# Reading mutations in a minibinder against a DUF971 protein

Target, a DUF971 domain-containing protein from Planctomycetota: MSNAQVTPIELDLDRTRELRIRWSDGVDSVIGLQALREACPCAECRAIREQREQNPLRVVAAVDRPSDLFTVRDAELVGNYALRIVWADGHATGMYDYPLLRSLGSSKSGGSE

Starting binder: SREMVRRAARNFRRYIKKGKLIQAYNEAMMLAELGLAEEFLRELEKIDDEEVRRLGRNYVKMAIEEERAARAAAAHS

Here is the predicted structure of the unmutated complex.
Amino acid sequence: MSNAQVTPIELDLDRTRELRIRWSDGVDSVIGLQALREACPCAECRAIREQREQNPLRVVAAVDRPSDLFTVRDAELVGNYALRIVWADGHATGMYDYPLLRSLGSSKSGGSE
Amino acid sequence: SREMVRRAARNFRRYIKKGKLIQAYNEAMMLAELGLAEEFLRELEKIDDEEVRRLGRNYVKMAIEEERAARAAAAHS
């Protein structure tokens, strides 16, 4: 558990299903695209999450989530530190650094043992 | 070396289209380590796919910078 940064050594993005990452420490992560979209770090998405945290009884209807919200149109590596995702609904401001991606993928297969 | 560069360009395109972004970057890094980054970029610019060309320019630049940083770190240690 040293200061060595864990980096992705393999990355496999299924544009309609999930993001899979093999990390340099041998851990495998699987991140569903809905979870990835809901964790978008851009300023707009952070503001939405903060409003939901301040008003936890407010219900945001999931019916406003068409499949384009959770479908990736394009993706690219940014520097050696982040993944940028362009979503099919046009949302393109999400830049996920590797610590964020590592924190999102806590299980090997998207299911429990 | 031309065959190596062409193979890497085919691999890069395939990896990009399959969403294997790190594996695509590793092709660029391999060629940067061999001193073939410019030849690789020229091959990628021939591909009729703007996404592949755009990512090729970005990843070759990243690979050159990372190779340079790795040499500097090795000289320091």
């Amino acid at each position: 558990m040293s200061n060595a940064q864990v980096t992705p050594i393999e990355l496999d993005l299924d544009r309609t299903r999930e993001l899979r990452i093999r990390w340099s420490d041998g851990v495998d992560s699987v991140i569903g695209l809905q979870a990835l979209r809901e964790a978008c770090p851009c300023a707009e998405c952070r503001a939405i999450r903060e409003q939901r945290e301040q008003n936890p009884l407010r219900v945001v209807a999931a019916v406003d989530r068409p499949s384009d919200l959770f479908t990736v149109r394009d993706a690219e590596l940014v520097g050696n530190y982040a993944l940028r995702i362009v979503w099919a609904d046009g949302h393109a401001t999400g830049m996920y650094d590797y610590p964020l991606l590592r924190s999102l993928g806590s299980s090997k297969s998207g299911g429990s043992e | 070396s031309r065959e190596m560069v062409r193979r890497a360009a085919r691999n890069f395109r395939r990896y990009i289209k399959k969403g294997k972004l790190i594996q695509a970057y590793n092709e660029a890094m391999m060629l940067a380590e061999l001193g073939l980054a410019e030849e690789f970029l020229r091959e990628l610019e021939k591909i009729d796919d703007e996404e592949v060309r755009r990512l090729g320019r970005n990843y070759v630049k990243m690979a050159i910078e990372e190779e340079r940083a790795a040499r500097a770190a090795a000289a320091h240690s």

The site centres on two strand segments of the target, I9 to L13 and D74 to V78, with P8, G79, L83 and Y98 nearby. The binder meets it with helix 2, the preceding loop and helix 4. Every structure and binding effect described here is a computed prediction, not a measurement.

Each round mutates the reference, meaning the best design so far. Residues belong to the binder unless labelled as the target's.

## Round 1: Y25->F

Problem: What happens when this helix 2 tyrosine loses its hydroxyl?

Solution: The variant underperforms in silico. Y25 rests against target L77, while the F25 design cannot be placed confidently. Phenylalanine keeps the ring, so that contact alone does not explain the loss.

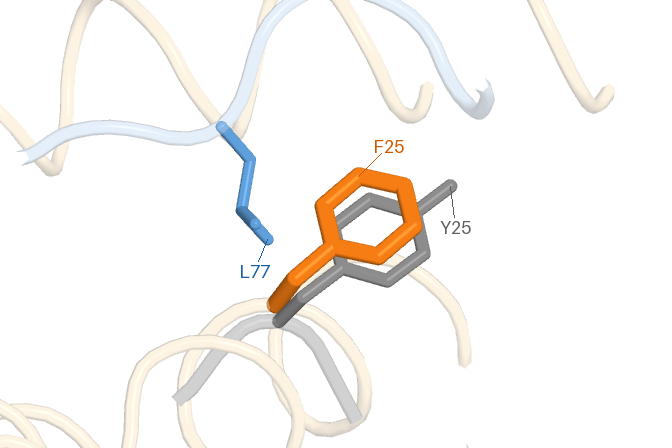
Y25->F beside target L77, with the old side chain gray, the new one orange and target residues blue. Dashes in these pictures mark polar contacts in a single prediction; a bond that most other predictions lack is treated as absent in the text.

## Round 2: L21->S

Problem: How does a small polar residue fare at the start of helix 2?

Solution: It is expected to hurt badly. L21 nestles among target L11, A75, E76 and L77, bridging both strand segments. With serine, no reliable binding mode emerges, probably because it cannot cover this largely nonpolar patch.

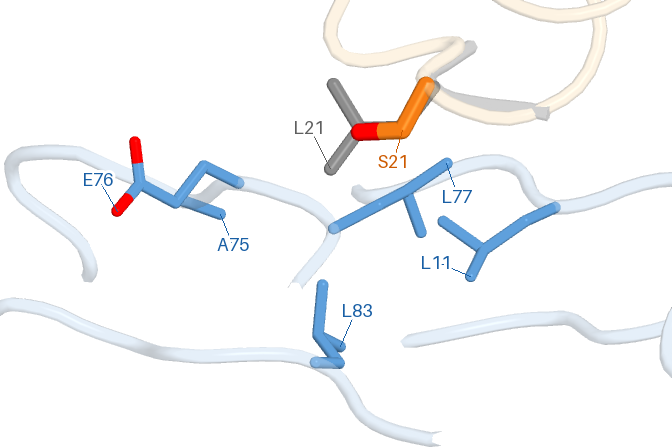
L21->S, overlaid on the reference pose, with target L11, A75, E76, L77 and L83.

## Round 3: N26->Q + R54->M

Problem: What follows from a longer amide in helix 2 and an uncharged residue in helix 4?

Solution: The pair underperforms by a wide margin in silico. N26 only grazes target I9, but R54 forms a salt bridge with target E76, which methionine cannot do. That may be why the pose becomes uncertain, though neither mutation is tested alone.

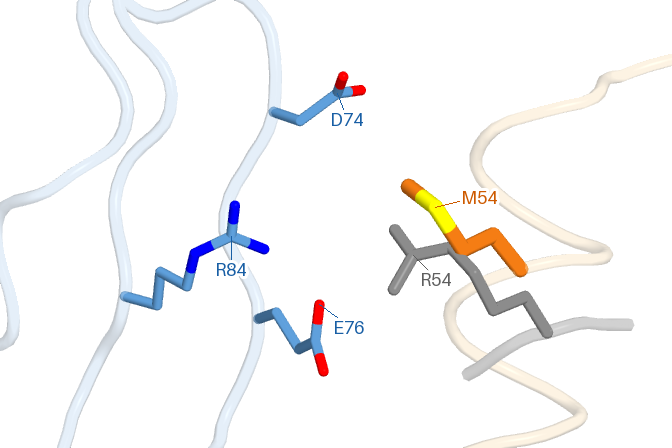
R54->M with target D74, E76 and R84.

## Round 4: N58->K

Problem: How does a lysine fare at this helix 4 position?

Solution: It outperforms the reference in silico and is carried forward. N58 hardly reaches target E76. K58 lies along that glutamate, forms a salt bridge with it and hydrogen-bonds to the backbone of target L77. A long chain with a positive tip appears well matched to this acidic edge.

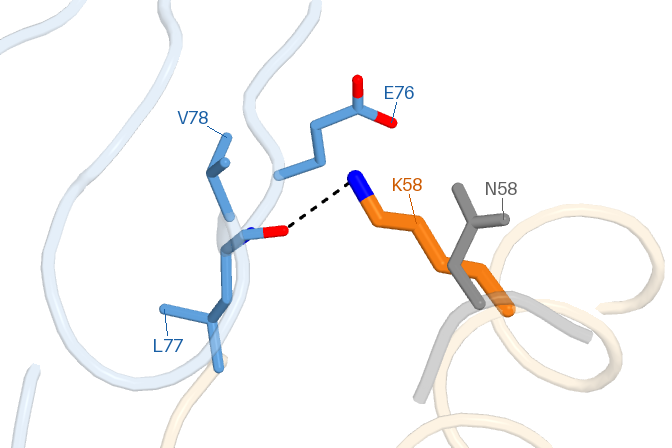
N58->K with target E76, L77 and V78.

## Round 5: K20->I + I22->F

Problem: What comes of making the loop more hydrophobic and adding a ring to helix 2?

Solution: A large loss is predicted in silico. K20 has a salt bridge to target D12, and I22 fits against target P8, I9, E10, L11 and L77. The variant has no dependable pose. Removing the polar partner of target D12, crowding the site with a ring, or both could be responsible.

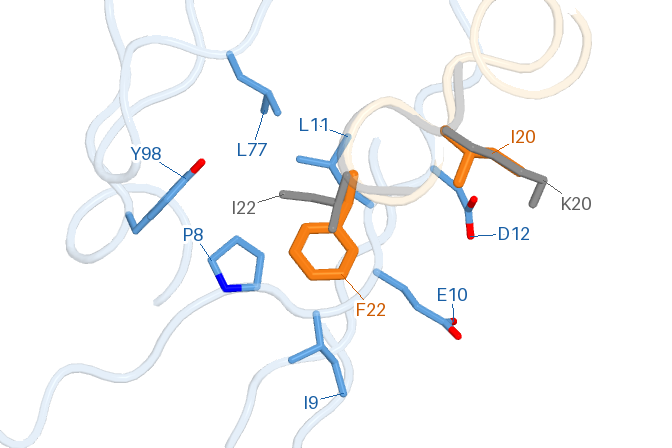
K20->I + I22->F, overlaid on the reference pose, with target P8 to D12, L77 and Y98.

## Round 6: L21->Y

Problem: Does an aromatic side chain help or hurt at position 21?

Solution: It is expected to hurt. Y21 still touches target A75 and L77, and it gains contact with target L13 and a hydrogen bond to target R15. However, it loses leucine's packing with target L11 and E76 and the backbone hydrogen bond to target L11. The ring seems to trade a close fit for a longer reach.

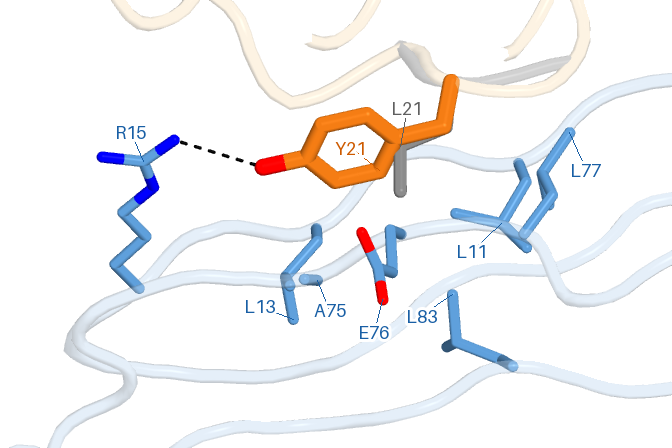
L21->Y with target L11, L13, R15, A75, E76, L77 and L83.

## Round 7: L34->E

Problem: What is the effect of an acid late in helix 2?

Solution: This mutation is expected to help, and it joins the reference. Neither leucine nor glutamate makes lasting contact with the target, so the interface offers no explanation. An effect on the binder's own fold or surface charge is possible.

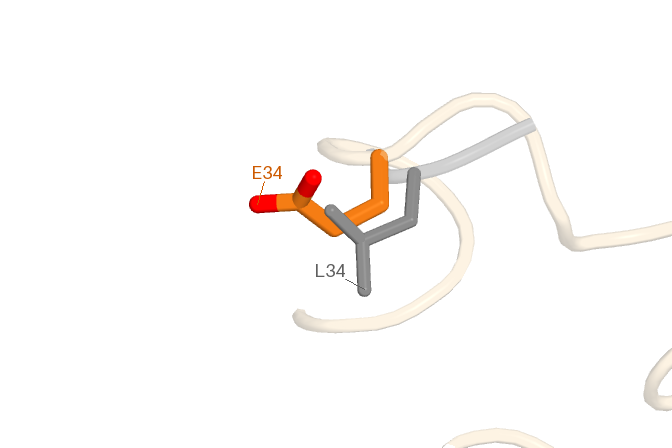
L34->E, with no target residue close enough to draw.

## Round 8: L21->V

Problem: How does a shorter hydrophobic residue compare with leucine?

Solution: Valine falls far behind the reference in silico. The packing of L21 with target L11, A75, E76 and L77 gives way to an unresolved pose. Together with serine and tyrosine, this suggests that the patch selects for leucine's length and shape.

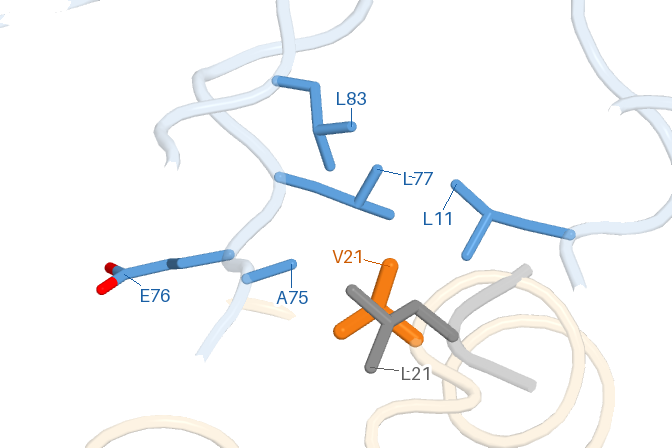
L21->V with target L11, A75, E76, L77 and L83.

## Round 9: K18->M + K58->R

Problem: What happens when a helix 1 lysine becomes neutral and a helix 4 lysine becomes arginine?

Solution: The combination is expected to hurt severely. K18 merely brushes target D12 and L13, whereas K58 engages target E76 and the backbone of target L77. Arginine keeps the charge but has a broader tip, which might fit poorly. With no trustworthy pose, the loss cannot be assigned to either mutation.

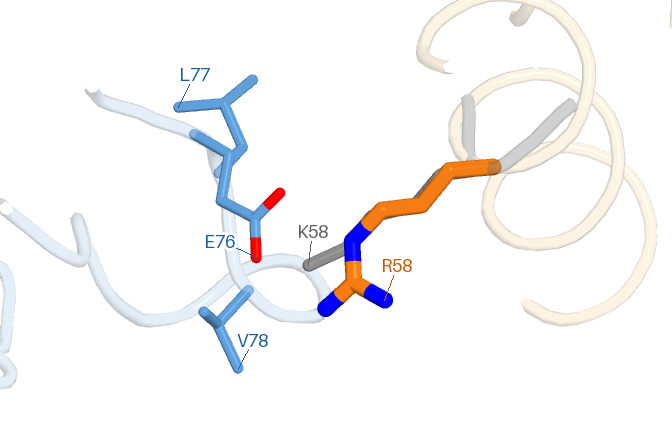
K58->R with target E76, L77 and V78.

## Round 10: L21->Y + Q23->I

Problem: How does tyrosine at 21 fare alongside isoleucine further into helix 2?

Solution: The variant underperforms heavily in silico. Besides giving up leucine's packing, it removes Q23, which lies against target E10 and hydrogen-bonds to the backbone of target L11. Isoleucine has no polar group to offer. Tyrosine alone kept a pose in round 6 and this pair does not, hinting at an added cost from Q23->I.

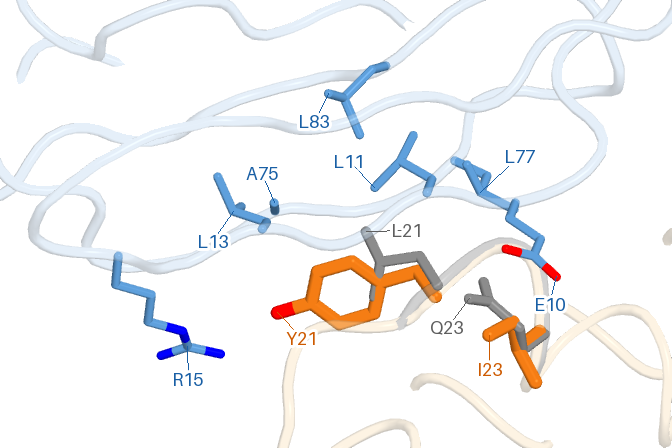
L21->Y + Q23->I, overlaid on the reference pose, with target E10, L11, L13, R15, A75, L77 and L83.

## Round 11: E51->W + K58->H

Problem: What do two ring-bearing residues do in helix 4?

Solution: They are expected to hurt considerably. E51 forms a salt bridge with target R15, although it also sits near the like charge of target D74. Tryptophan removes both interactions, and histidine, short and mostly neutral, is unlikely to reproduce the K58 bridge to target E76. Either change could account for the uncertain placement.

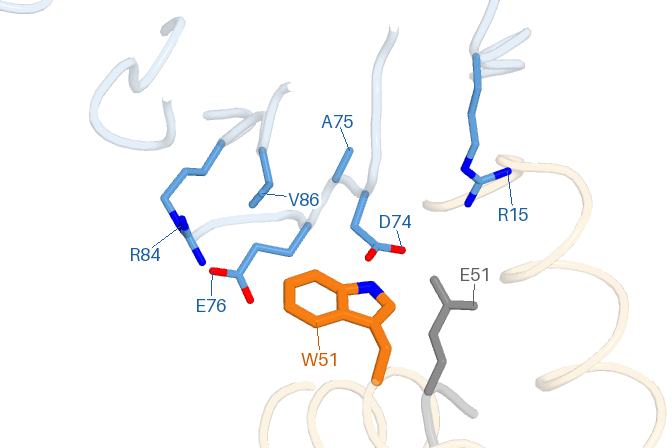
E51->W with target R15, D74, A75, E76, R84 and V86.

## Round 12: L55->M

Problem: How does a more flexible hydrophobic residue fare in helix 4?

Solution: In silico, it underperforms sharply. L55 only skims target A75 and E76. M55 settles against target E76, and R54 gains a salt bridge to target D74. These additions do not explain the result, and they show that more contacts need not mean a better design.

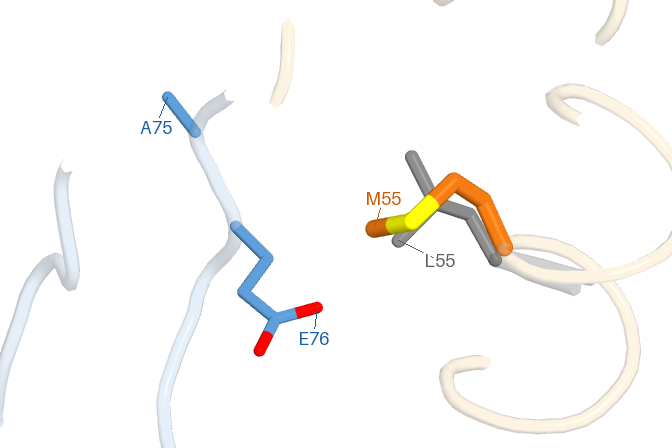
L55->M with target A75 and E76.

## Round 13: K20->S + M29->K

Problem: What comes of a serine in the loop and a lysine in helix 2?

Solution: The pair outperforms the reference in silico and replaces it. The salt bridge and packing between K20 and target D12 give way to a hydrogen bond from S20, and Q23 now bonds to the same aspartate. Serine may leave room for this compact network. Position 29 has no persistent target contact before or after, but its share of the gain is unknown.

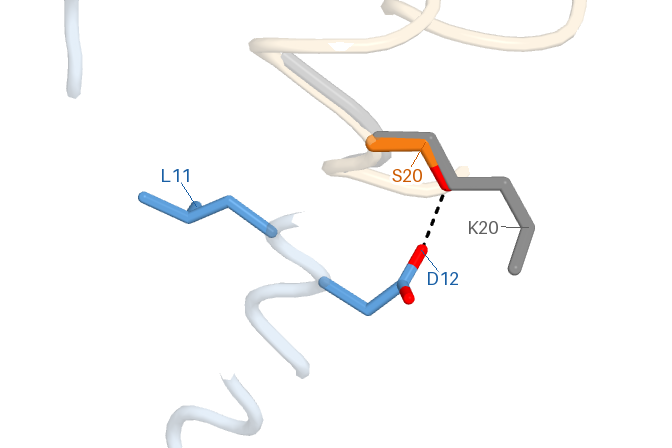
K20->S with target L11 and D12.

## Round 14: L21->F + Q23->R

Problem: What happens with an aromatic residue and a positive charge early in helix 2?

Solution: Together they are expected to hurt. Like tyrosine, F21 reaches target L13 while losing target L11, including the backbone hydrogen bond, and target E76. R23 forms a salt bridge with target E10 but gives up glutamine's hydrogen bonds to target L11 and D12. I22 also loses touch with target E10. The new charge pair apparently cannot offset these losses.

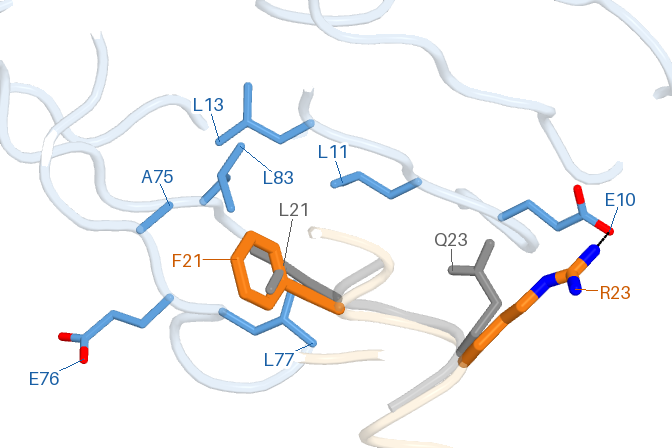
L21->F + Q23->R with target E10, L11, L13, A75, E76, L77 and L83.

## Round 15: S20->A + E51->D

Problem: What is the effect of trimming one side chain in the loop and one in helix 4?

Solution: The design underperforms markedly in silico. Alanine lacks the hydroxyl that bonds to target D12, and makes only glancing contact with target L11 and D12. D51, like E51, remains near the negative target D74. The missing hydrogen bond is a plausible cause, though it is not isolated.

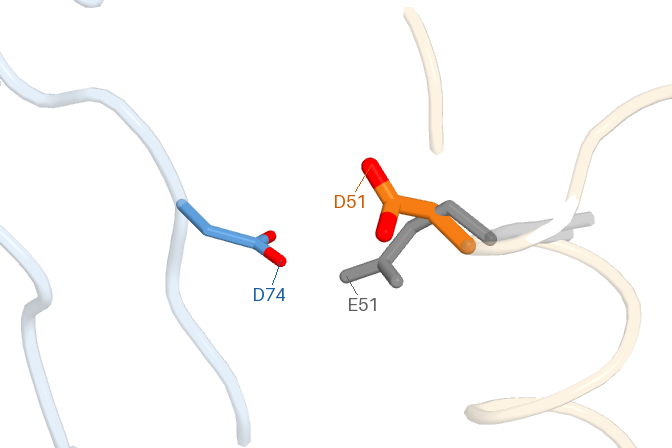
E51->D beside target D74.

## Round 16: S20->Y

Problem: How does a hydroxyl on a larger side chain fare in the loop?

Solution: Tyrosine is expected to hurt greatly. S20 hydrogen-bonds to target D12, but the Y20 design finds no convincing pose. Since long, flexible lysine is accommodated here, the trouble may be a rigid ring that holds its hydroxyl in the wrong place.

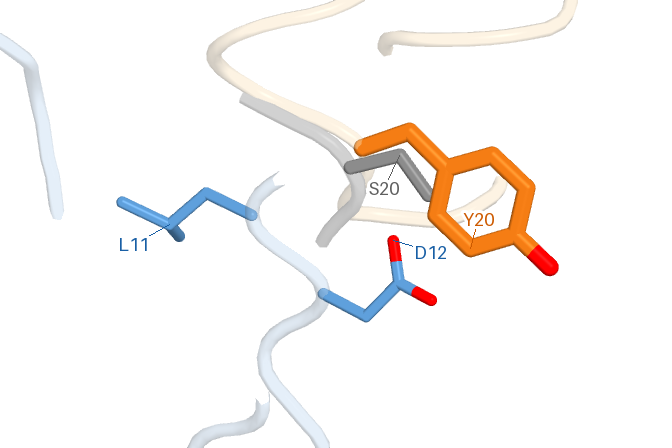
S20->Y with target L11 and D12.

## Round 17: M62->K

Problem: What does another positive charge do further along helix 4?

Solution: It underperforms substantially in silico. K62 keeps methionine's contact with target G79 and adds packing and a hydrogen bond with target N80. Meanwhile L55 moves against target E76, and Y25 loses contact with target L77. The new bond may come at the price of a shifted hydrophobic interface.

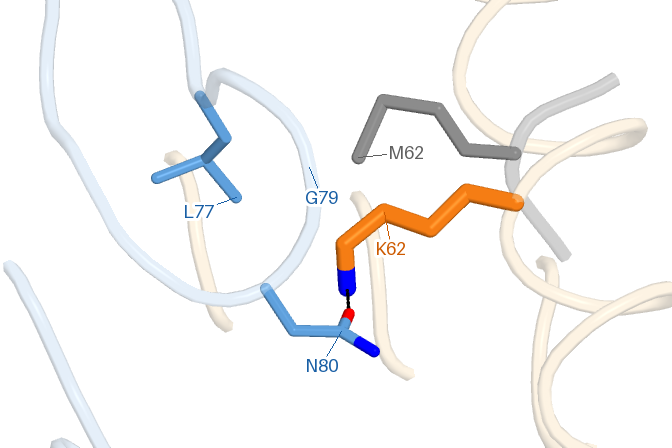
M62->K with target L77, G79 and N80.

## Round 18: K18->F

Problem: How does phenylalanine fare at the end of helix 1?

Solution: It is expected to hurt a great deal. Both residues make only marginal contact with target L13, so the contacts leave this unexplained. The result does suggest that position 18 could have contributed to the loss in round 9.

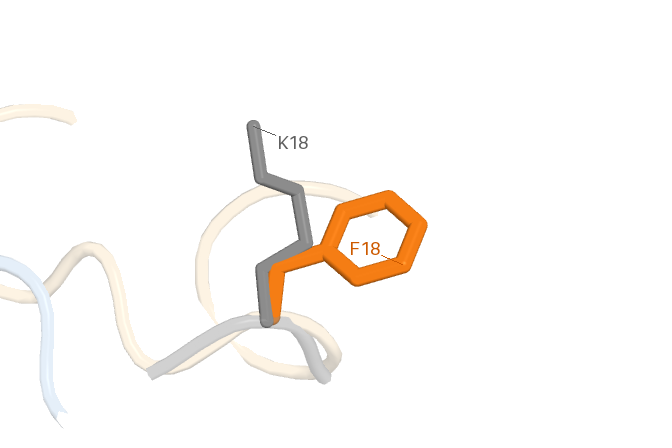
K18->F, with no target residue close enough to draw.

## The resulting design

The best design carries N58->K + L34->E + K20->S + M29->K. It far outperforms the starting binder in silico, and its interface is predicted with confidence.

Final binder: SREMVRRAARNFRRYIKKGSLIQAYNEAKMLAEEGLAEEFLRELEKIDDEEVRRLGRKYVKMAIEEERAARAAAAHS

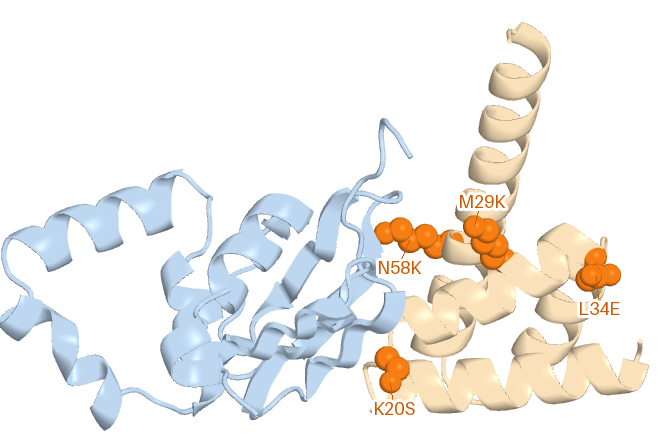
The final complex, with the target pale blue, the binder pale orange and side chains that differ from the start as orange spheres.

## What this target wants from a binder

The predictions favor a closely fitted hydrophobic centre. Leucine at 21 spans target L11, A75, E76 and L77, and every smaller or aromatic replacement tried fares worse. I22 covers target P8 to L11 and joins Y25 and Y59 around target L77, while M62 rests on target G79.

Polar contacts frame this centre. The backbones of G19 and L21 bond to target L13 and L11, and a small hydroxyl at 20 works with glutamine at 23 to engage target D12. Across the site, positively charged R54 and K58 pair with target E76, while K58 and Y59 bond to the backbone of target L77.

The predictions argue against rings at 18, 20 and 21, phenylalanine at 25, methionine at 55 and lysine at 62. They also discourage giving up the polar partners of target D12 and E76, although that evidence comes mostly from paired mutations. Positions outside the interface deserve attention too, as glutamate at 34 is expected to help without any steady target contact.